Side-chain recognition between a minibinder and a Pseudoalteromonas Nif11 domain-containing protein

The target is a Nif11 domain-containing protein from Pseudoalteromonas, possibly one domain of it: MGLNSNGLKQFSENLKKLQNKQSVPLDDLMTDKFIADNTHHKTFEKLLNASGYSVETESDFEVIPDDKWDIHIANCTNFSSWQEMQQAAANEYVSKQLLG

The starting binder has 75 residues: KALGLSKAELANYIAMAIAPIISSGLSLNYLEDYLDTKEDYIEFMKELIEILEENDSNEEIIEKAKKIYEKLKSQ

Here is the predicted structure of the unmutated complex.
Amino acid sequence: MGLNSNGLKQFSENLKKLQNKQSVPLDDLMTDKFIADNTHHKTFEKLLNASGYSVETESDFEVIPDDKWDIHIANCTNFSSWQEMQQAAANEYVSKQLLG
Amino acid sequence: KALGLSKAELANYIAMAIAPIISSGLSLNYLEDYLDTKEDYIEFMKELIEILEENDSNEEIIEKAKKIYEKLKSQ
């Protein structure tokens, strides 16, 4: 991390922008890069399609049984559960937003 | 199951990202090659604390940052 005086100012600006967000949509966490790096799929949409569930809305995703979804995630990703996958995605998202 | 991050969840992830920076990566010994002056680091810590307080960030992280800030000012 390069923290000269310009880097500190940019970090502070990035932090202010990030702190002002009201939420982070799932699509912003599950980027193509994150999915390709951590799974055998190229996109989150393809990972979803491989699950066999028909998901067109957020409601469709929310009704998927948590245990079935965790099994799918453990089978096709480097993670043991959805919670672990989301934590990794969130950590990468925040790091990218802060450090550029 | 969760769909993205709420404001509160985001704040927690921000705090977790900052904690290592506060405790290890921004010590004066580590930063001598990367910072123009100690005054720049002190001002950075002040601004970081203000942002964390305004966004209701984790109190433990805020207290650690304040201790570092006061130590830097006293040196």

The site is largely helical. The binder's N-terminus lies against target Phe61, Trp69 and Trp82, and a short binder strand pairs with the target strand around Val24. The binder's first two helices cover a stretch of target from Leu8 to Gln19, and the first also reaches target Gln87, Ala90 and Asn91.

All structures and outcomes here are computed, with a model's assessment of the predicted interface taking the place of an experiment. Each design is built from and compared with the incumbent, the best so far.

The first design is p.Leu3Ile + p.Tyr34Arg + p.Leu35Phe. Binder Leu3 rests on target Glu58, Phe61 and Glu62, while the other two loop residues make no lasting contact. Predicted binding is unchanged, and the starting binder remains the incumbent. Ile3 trades target Glu58 for Leu26, Arg34 forms a backbone hydrogen bond with target Leu3, and Phe35 meets target Leu3 and Leu8. Additional contacts need not add up to a gain.

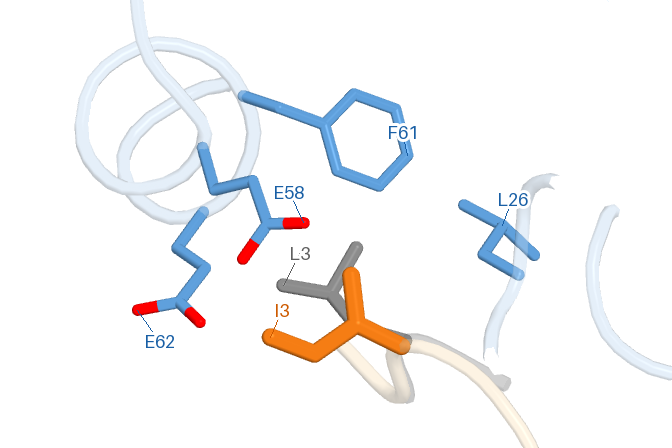
The swap p.Leu3Ile beside target Leu26, Glu58, Phe61 and Glu62, with the old side chain gray, the new one orange and target residues blue. The close-ups each come from a single predicted structure, whose polar contacts are dashed; the text follows the consensus of the predictions, so the two can differ.

In p.Leu10Met + p.Leu52Pro + p.Asn55Ser, binder Leu10 starts out against target Leu18, Lys21 and Val24. Binder Asn55 touches target Gln19, which Leu52 only grazes. The modelled interface deteriorates sharply, and no reliable placement of the binder emerges. Proline lacks the amide hydrogen a helix needs, so damage to the second helix is plausible, though the other swaps may contribute.

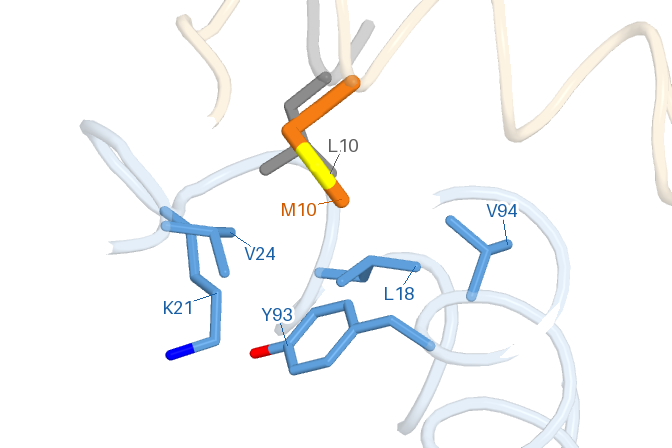
The swap p.Leu10Met near target Leu18, Lys21 and Val24.

Next comes p.Leu5Lys + p.Ala17Leu + p.Leu35Ile. Binder Leu5 pairs its backbone with target Val24 and sets its side chain among target Val24, Leu29 and Ala90. Ala17 brushes target Val94 and Leu98, and Leu35 is uninvolved. Predicted binding is greatly reduced, with no dependable bound structure. A charged lysine in a nonpolar recess is the likeliest of the three causes.

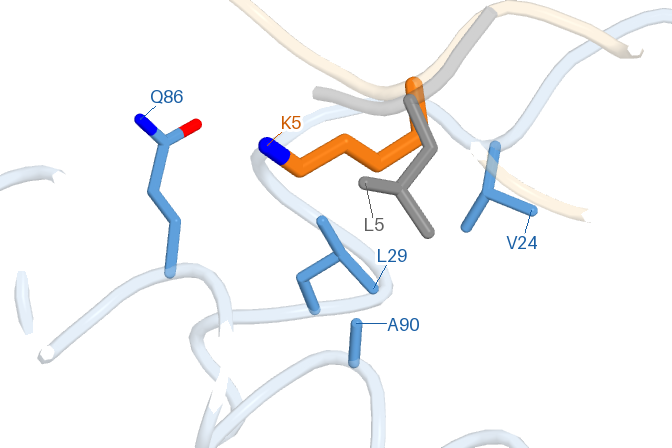
The swap p.Leu5Lys among target Val24, Leu29, Gln86 and Ala90.

The design p.Leu5Asn + p.Ser6Asn alters the same leucine and its strand neighbor, which lightly touches target Gln22 and Ser23. It comes out far behind in the prediction, and the binder's position is uncertain. Asparagine is polar and a poor strand former, so both packing and backbone pairing may suffer.

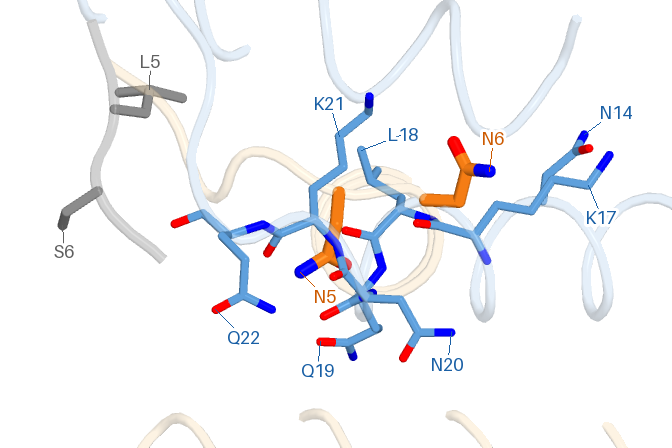
The swaps p.Leu5Asn + p.Ser6Asn laid onto the incumbent's pose, near target Leu18, Gln19, Lys21 and Gln22.

With p.Ala17Gln + p.Pro20Lys, both swaps fall in the binder's first helix, where Ala17 just reaches target Val94 and Leu98 and Pro20 has no regular partner. The modelled interface improves, and this design becomes the incumbent. Gln17 lies along target Val94, Ser95 and Leu98, while Lys20 stays out of contact. The longer side chain probably fills space left by alanine, and removing proline may steady the helix, but the two effects cannot be separated.

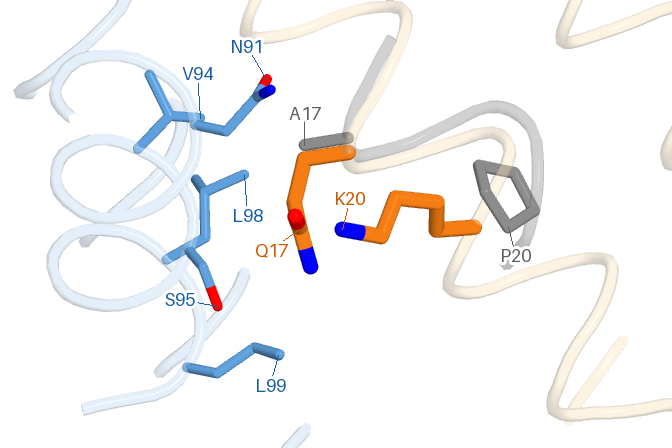
The swaps p.Ala17Gln + p.Pro20Lys, with target Asn91, Val94, Ser95 and Leu98.

In p.Ala2Val + p.Tyr13Met, the binder's Ala2 backbone is initially hydrogen-bonded to target Trp82 and Gln86, and Tyr13 covers target Gln87, Ala90 and Asn91. The pair is predicted to diminish binding. Val2 loses those bonds, as binder Lys7 does its bonds to the backbone of target Gln19 and Lys21. Met13 keeps tyrosine's partners, but a flexible chain may cover them less well than a flat ring.

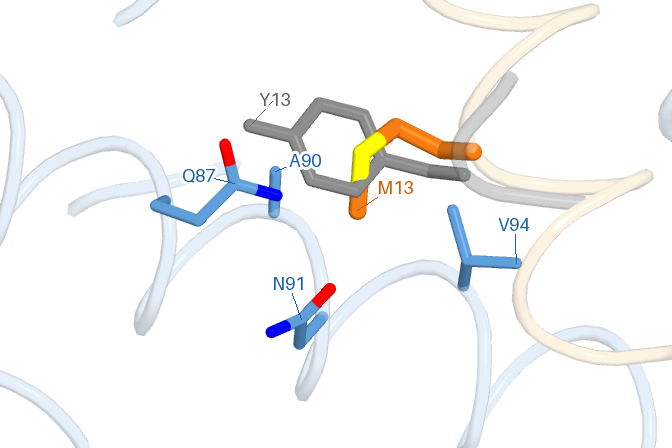
The swap p.Tyr13Met against target Gln87, Ala90, Asn91 and Val94.

The design p.Ala2Ser + p.Leu5Trp changes the same alanine, along with the leucine seated by target Val24 and Leu29. The modelled interaction gets much weaker, and no trustworthy complex results. Tryptophan is hydrophobic but probably too bulky here, which suggests that shape matters as well as polarity, although Ser2 may share responsibility.

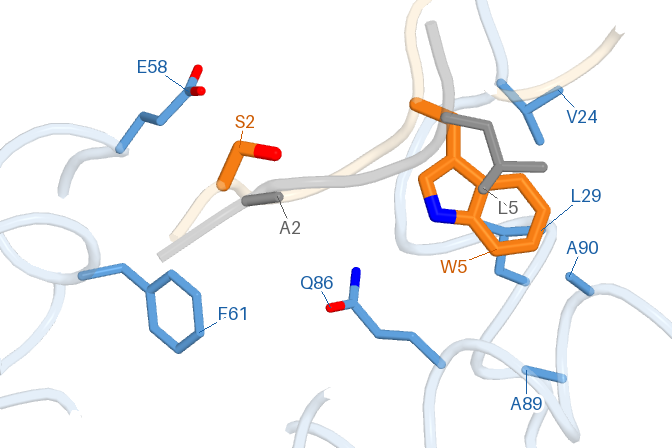
The swaps p.Ala2Ser + p.Leu5Trp near target Val24, Leu29, Phe61 and Ala90.

The design p.Gly4Glu + p.Asn55Arg + p.Ser57Ile acts at two separate places. The binder's Gly4 backbone bonds to target Gln86, while Asn55 skims target Lys16 and Gln19, and Ser57 skims the same glutamine. Predicted binding is greatly improved, and all three swaps are carried forward. Glu4 hydrogen-bonds to target Ser23. Arg55 stretches over target Leu15 and Lys16 and bonds to target Gln19, while Ile57 joins it on that leucine. Binder Leu3 gains a backbone bond with target Leu26, and Ala2 gives up its bonds. Longer strand pairing and better cover of the target helix could both contribute.

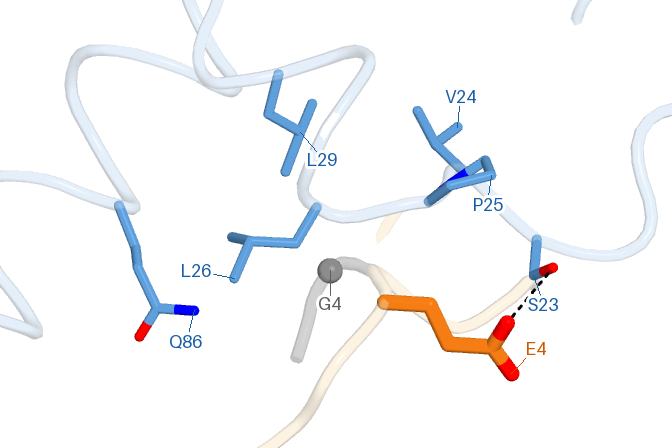
The swap p.Gly4Glu beside target Ser23, Val24, Pro25 and Leu26.

In p.Leu5Thr + p.Lys7Asn, binder Leu5 begins against target Val24 and Leu29. Lys7 pairs its backbone with target Gln22 and bonds to the backbone of target Gln19. Predicted binding falls steeply, leaving no credible docking. Threonine suits strands but probably cannot fill leucine's space, and asparagine lacks lysine's reach.

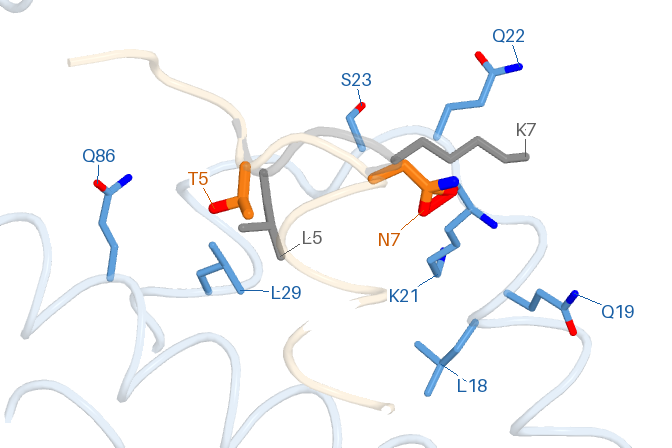
The swaps p.Leu5Thr + p.Lys7Asn near target Gln19, Gln22, Ser23 and Leu29.

The design p.Phe44Val + p.Arg55Lys concerns the binder's second helix, where Phe44 meets target Leu3 and Leu8, and Arg55 engages target Leu15, Lys16 and Gln19. It comes out behind in the prediction. Val44 touches target Leu8 and Phe11, but Lys55 holds no lasting contact. Positive charge alone seems unable to replace arginine's broad hydrogen-bonding group, though lost bulk at position 44 may also matter.

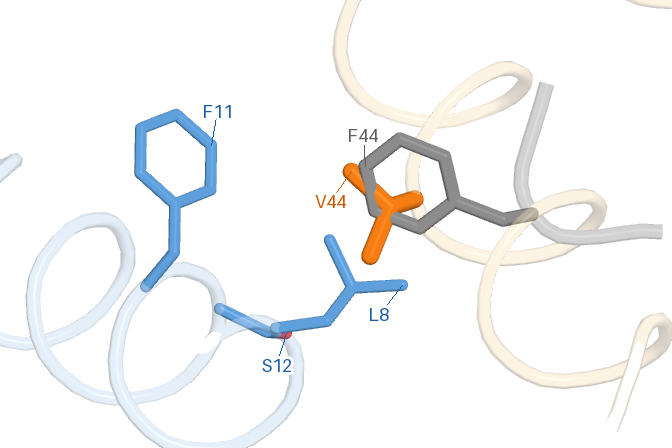
The swap p.Phe44Val by target Leu8, Phe11 and Ser12, with the old binder laid onto the new pose.

In p.Lys7Arg + p.Gln17Glu, the outgoing lysine engages target Gln19 and Gln22, and the glutamine lies on target Val94, Ser95 and Leu98. The modelled interaction is about as strong as before, so the incumbent stays. Both replacements keep these contacts, with Arg7 adding a hydrogen bond to target Gln22 and Glu17 one to target Ser95. Similar length and polarity appear to suffice.

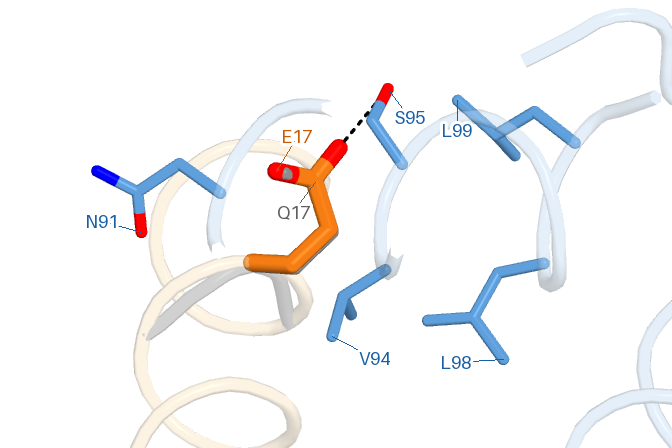
The swap p.Gln17Glu beside target Asn91, Val94, Ser95 and Leu98.

The design p.Ile21Trp + p.Ser23Asp replaces an isoleucine that touches target Phe11 and a serine with no fixed partner. It is predicted to boost binding and becomes the incumbent. Trp21 spans target Phe11 and Leu99, while Asp23 remains outside the interface. Binder Gln17 leaves target Leu98 and hydrogen-bonds to target Asn91, and binder Leu52 reaches target Phe11. A large ring bridging two target helices is the likely benefit, though it is not tested alone.

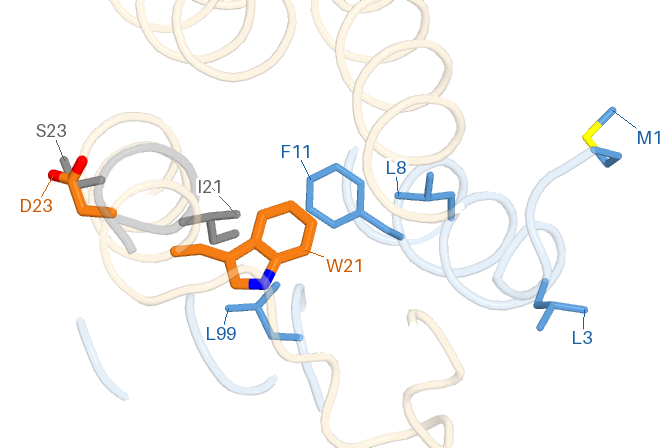
The swaps p.Ile21Trp + p.Ser23Asp, with target Leu8, Phe11 and Leu99.

In p.Met16Gln + p.Tyr41Arg, binder Met16 only grazes target Asn91, and Tyr41 has no consistent contact. The modelled interface deteriorates markedly. The new residues are just as peripheral, yet binder Gln17 loses target Asn91, and Lys7 loses its bond to target Gln19. The swapped residues' own contacts do not explain the result.

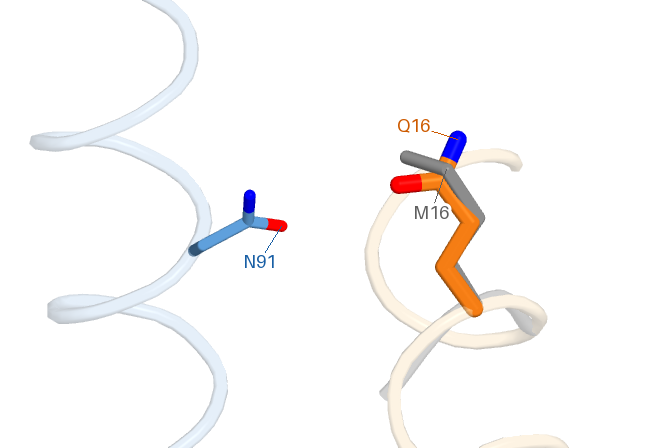
The swap p.Met16Gln near target Asn91.

The design p.Lys7Leu + p.Tyr13Leu alters a lysine bonded to target Gln19, Lys21 and Gln22, and a tyrosine spread over target Gln87, Ala90, Asn91 and Val94. Predicted binding is greatly reduced, and the model cannot settle on a placement. Leucine offers neither a hydrogen-bonding tip nor a broad ring, and either loss could be responsible.

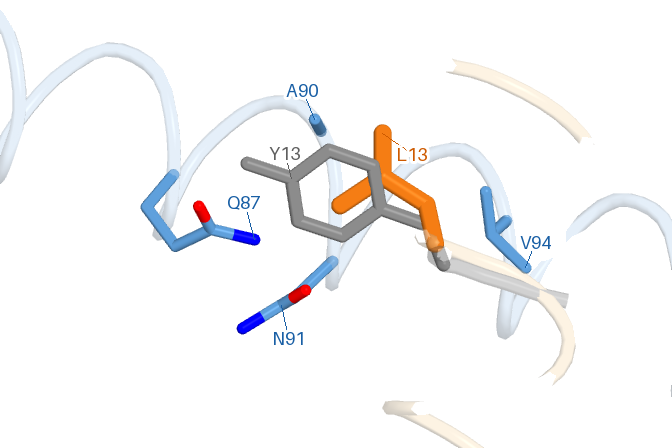
The swap p.Tyr13Leu against target Gln87, Ala90, Asn91 and Val94.

In p.Asn12Glu + p.Tyr41Arg, neither original residue regularly meets the target. The prediction is essentially level with the incumbent, which is retained. The replacements also stay clear, while binder Trp21 and Phe44 pick up target Leu3. Arg41 can therefore be tolerated, and seems insufficient to explain the drop seen when it accompanies Gln16.

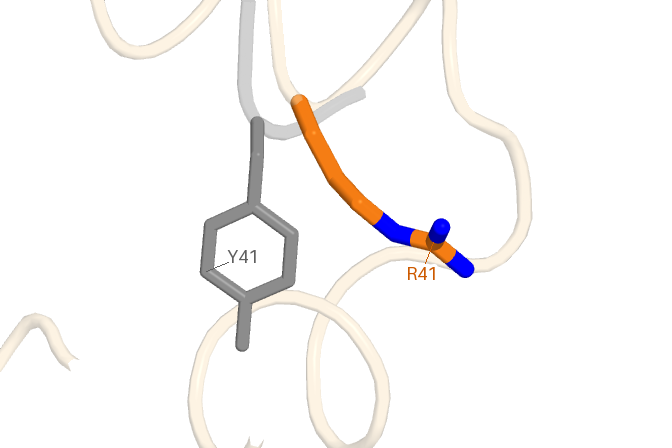
The swap p.Tyr41Arg, with no target residue near enough to draw.

Next is p.Tyr30Lys + p.Asp36Pro + p.Tyr41Arg. Binder Tyr30 touches target Gly7, Gln10, Leu99 and Gly100 and bonds to the backbone of target Leu98, whereas the other two lack stable contacts. The modelled interaction gets much weaker. The binder moves on the target, and Lys30 merely brushes target Met1 and Leu8. Losing a ring that links both ends of the target chain is a likely cause, though Pro36 may also distort the binder's loop.

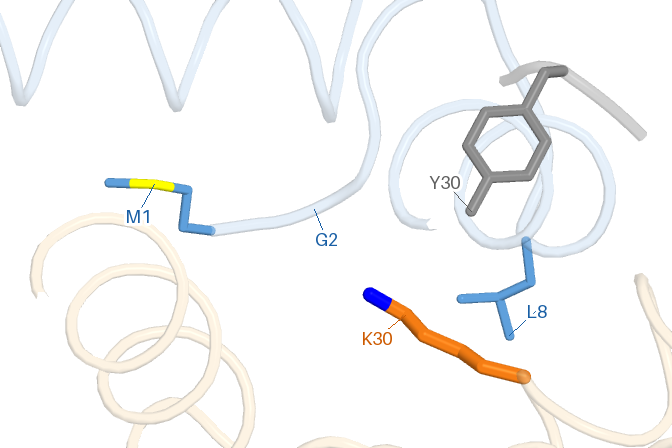
The swap p.Tyr30Lys near target Met1, Gly2 and Leu8, with the old binder laid onto the new pose.

The design p.Met16Gln + p.Glu63Asn pairs the methionine bordering target Asn91 with an uninvolved glutamate in the binder's third helix. Predicted binding is unchanged, and neither swap is kept. Gln16 still grazes target Asn91, and binder Lys7 loses its bond to target Gln19 at no evident cost. Since Gln16 and Arg41 are each tolerated in other company, their poor joint result may reflect the combination or variability in the prediction.

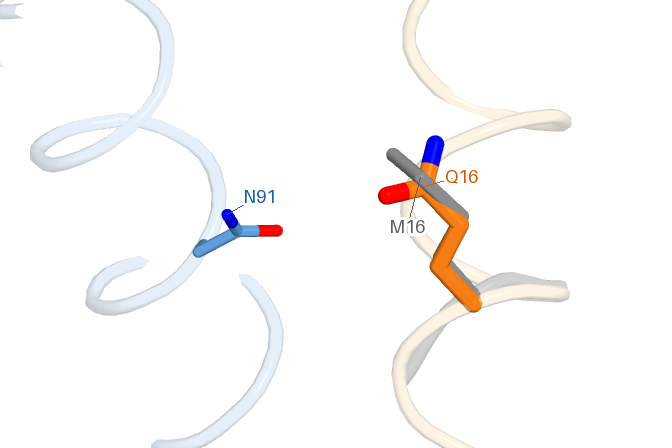
The swap p.Met16Gln beside target Asn91.

In p.Glu32Lys + p.Glu43Lys + p.Leu48Met, binder Glu32 lightly touches target Asn4, Glu43 has no steady partner, and Leu48 sits on target Leu8 and Phe11. The design comes out far behind in the prediction. The binder is displaced, neither lysine engages the target, and Met48 retains only target Phe11. Poorer hydrophobic fit may be responsible, as may the charge reversals.

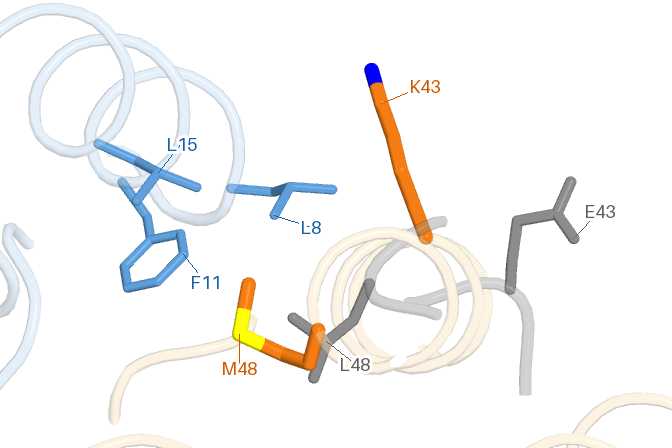
The swaps p.Glu43Lys + p.Leu48Met near target Leu8, Phe11 and Leu15, with the old binder laid onto the new pose.

The design p.Leu3Gln + p.Arg55Trp replaces the leucine on target Glu58, Phe61 and Glu62, and the arginine along target Leu15, Lys16 and Gln19. It is predicted to diminish binding severely. The binder changes position, Gln3 keeps its backbone bond with target Leu26 but loses target Glu62, and Trp55 holds only target Gln19. A polar amide probably suits target Phe61 poorly, and a rigid ring may be unable to follow arginine's path.

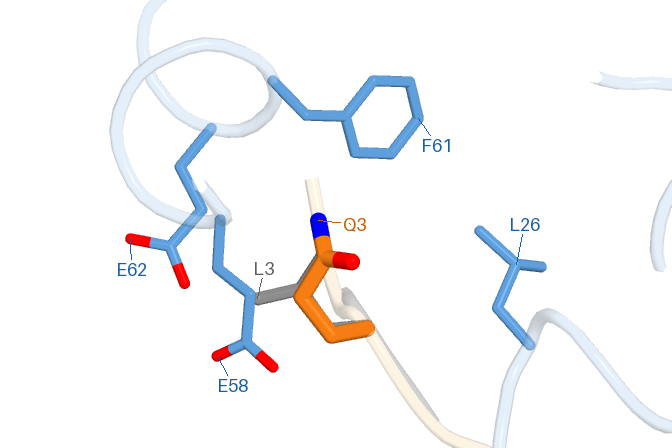
The swap p.Leu3Gln beside target Leu26, Glu58, Phe61 and Glu62.

The best design overall carries p.Gly4Glu + p.Ala17Gln + p.Pro20Lys + p.Ile21Trp + p.Ser23Asp + p.Asn55Arg + p.Ser57Ile. Its interface is confidently modelled, and its predicted binding is far better than at the start. Its sequence is: KALELSKAELANYIAMQIAKWIDSGLSLNYLEDYLDTKEDYIEFMKELIEILEERDINEEIIEKAKKIYEKLKSQ

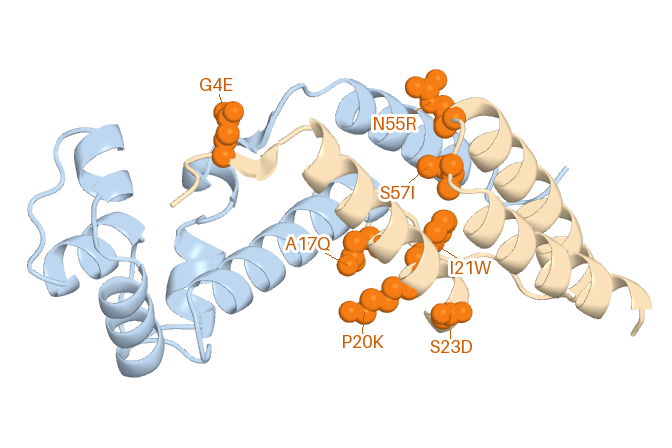
The whole final complex, with the target pale blue, the binder pale orange and side chains that differ from the start as orange spheres.

The predictions favor a binder that pairs a short strand with target Gln22 to Leu26 and covers the hydrophobic surface around target Leu8, Phe11 and Leu15. Because swaps always come in groups, individual preferences remain inferences. Along that strand and its flanks, the favored binder residues are leucine or isoleucine at position 3, glutamate at 4, leucine at 5, and lysine or arginine at 7. Every design replacing Leu5 fares far worse in the model.

Elsewhere the predictions favor aromatic rings at binder positions 13, 21, 30 and 44, leucine at 10 and 48, and glutamine or glutamate at 17 against target Val94 and Ser95. Arg55 and Ile57 suit target Leu15, with the arginine also bonding to target Gln19. The changes to avoid are polar or oversized residues at position 5, removal of those rings, lysine or tryptophan at 55, and proline within the helices.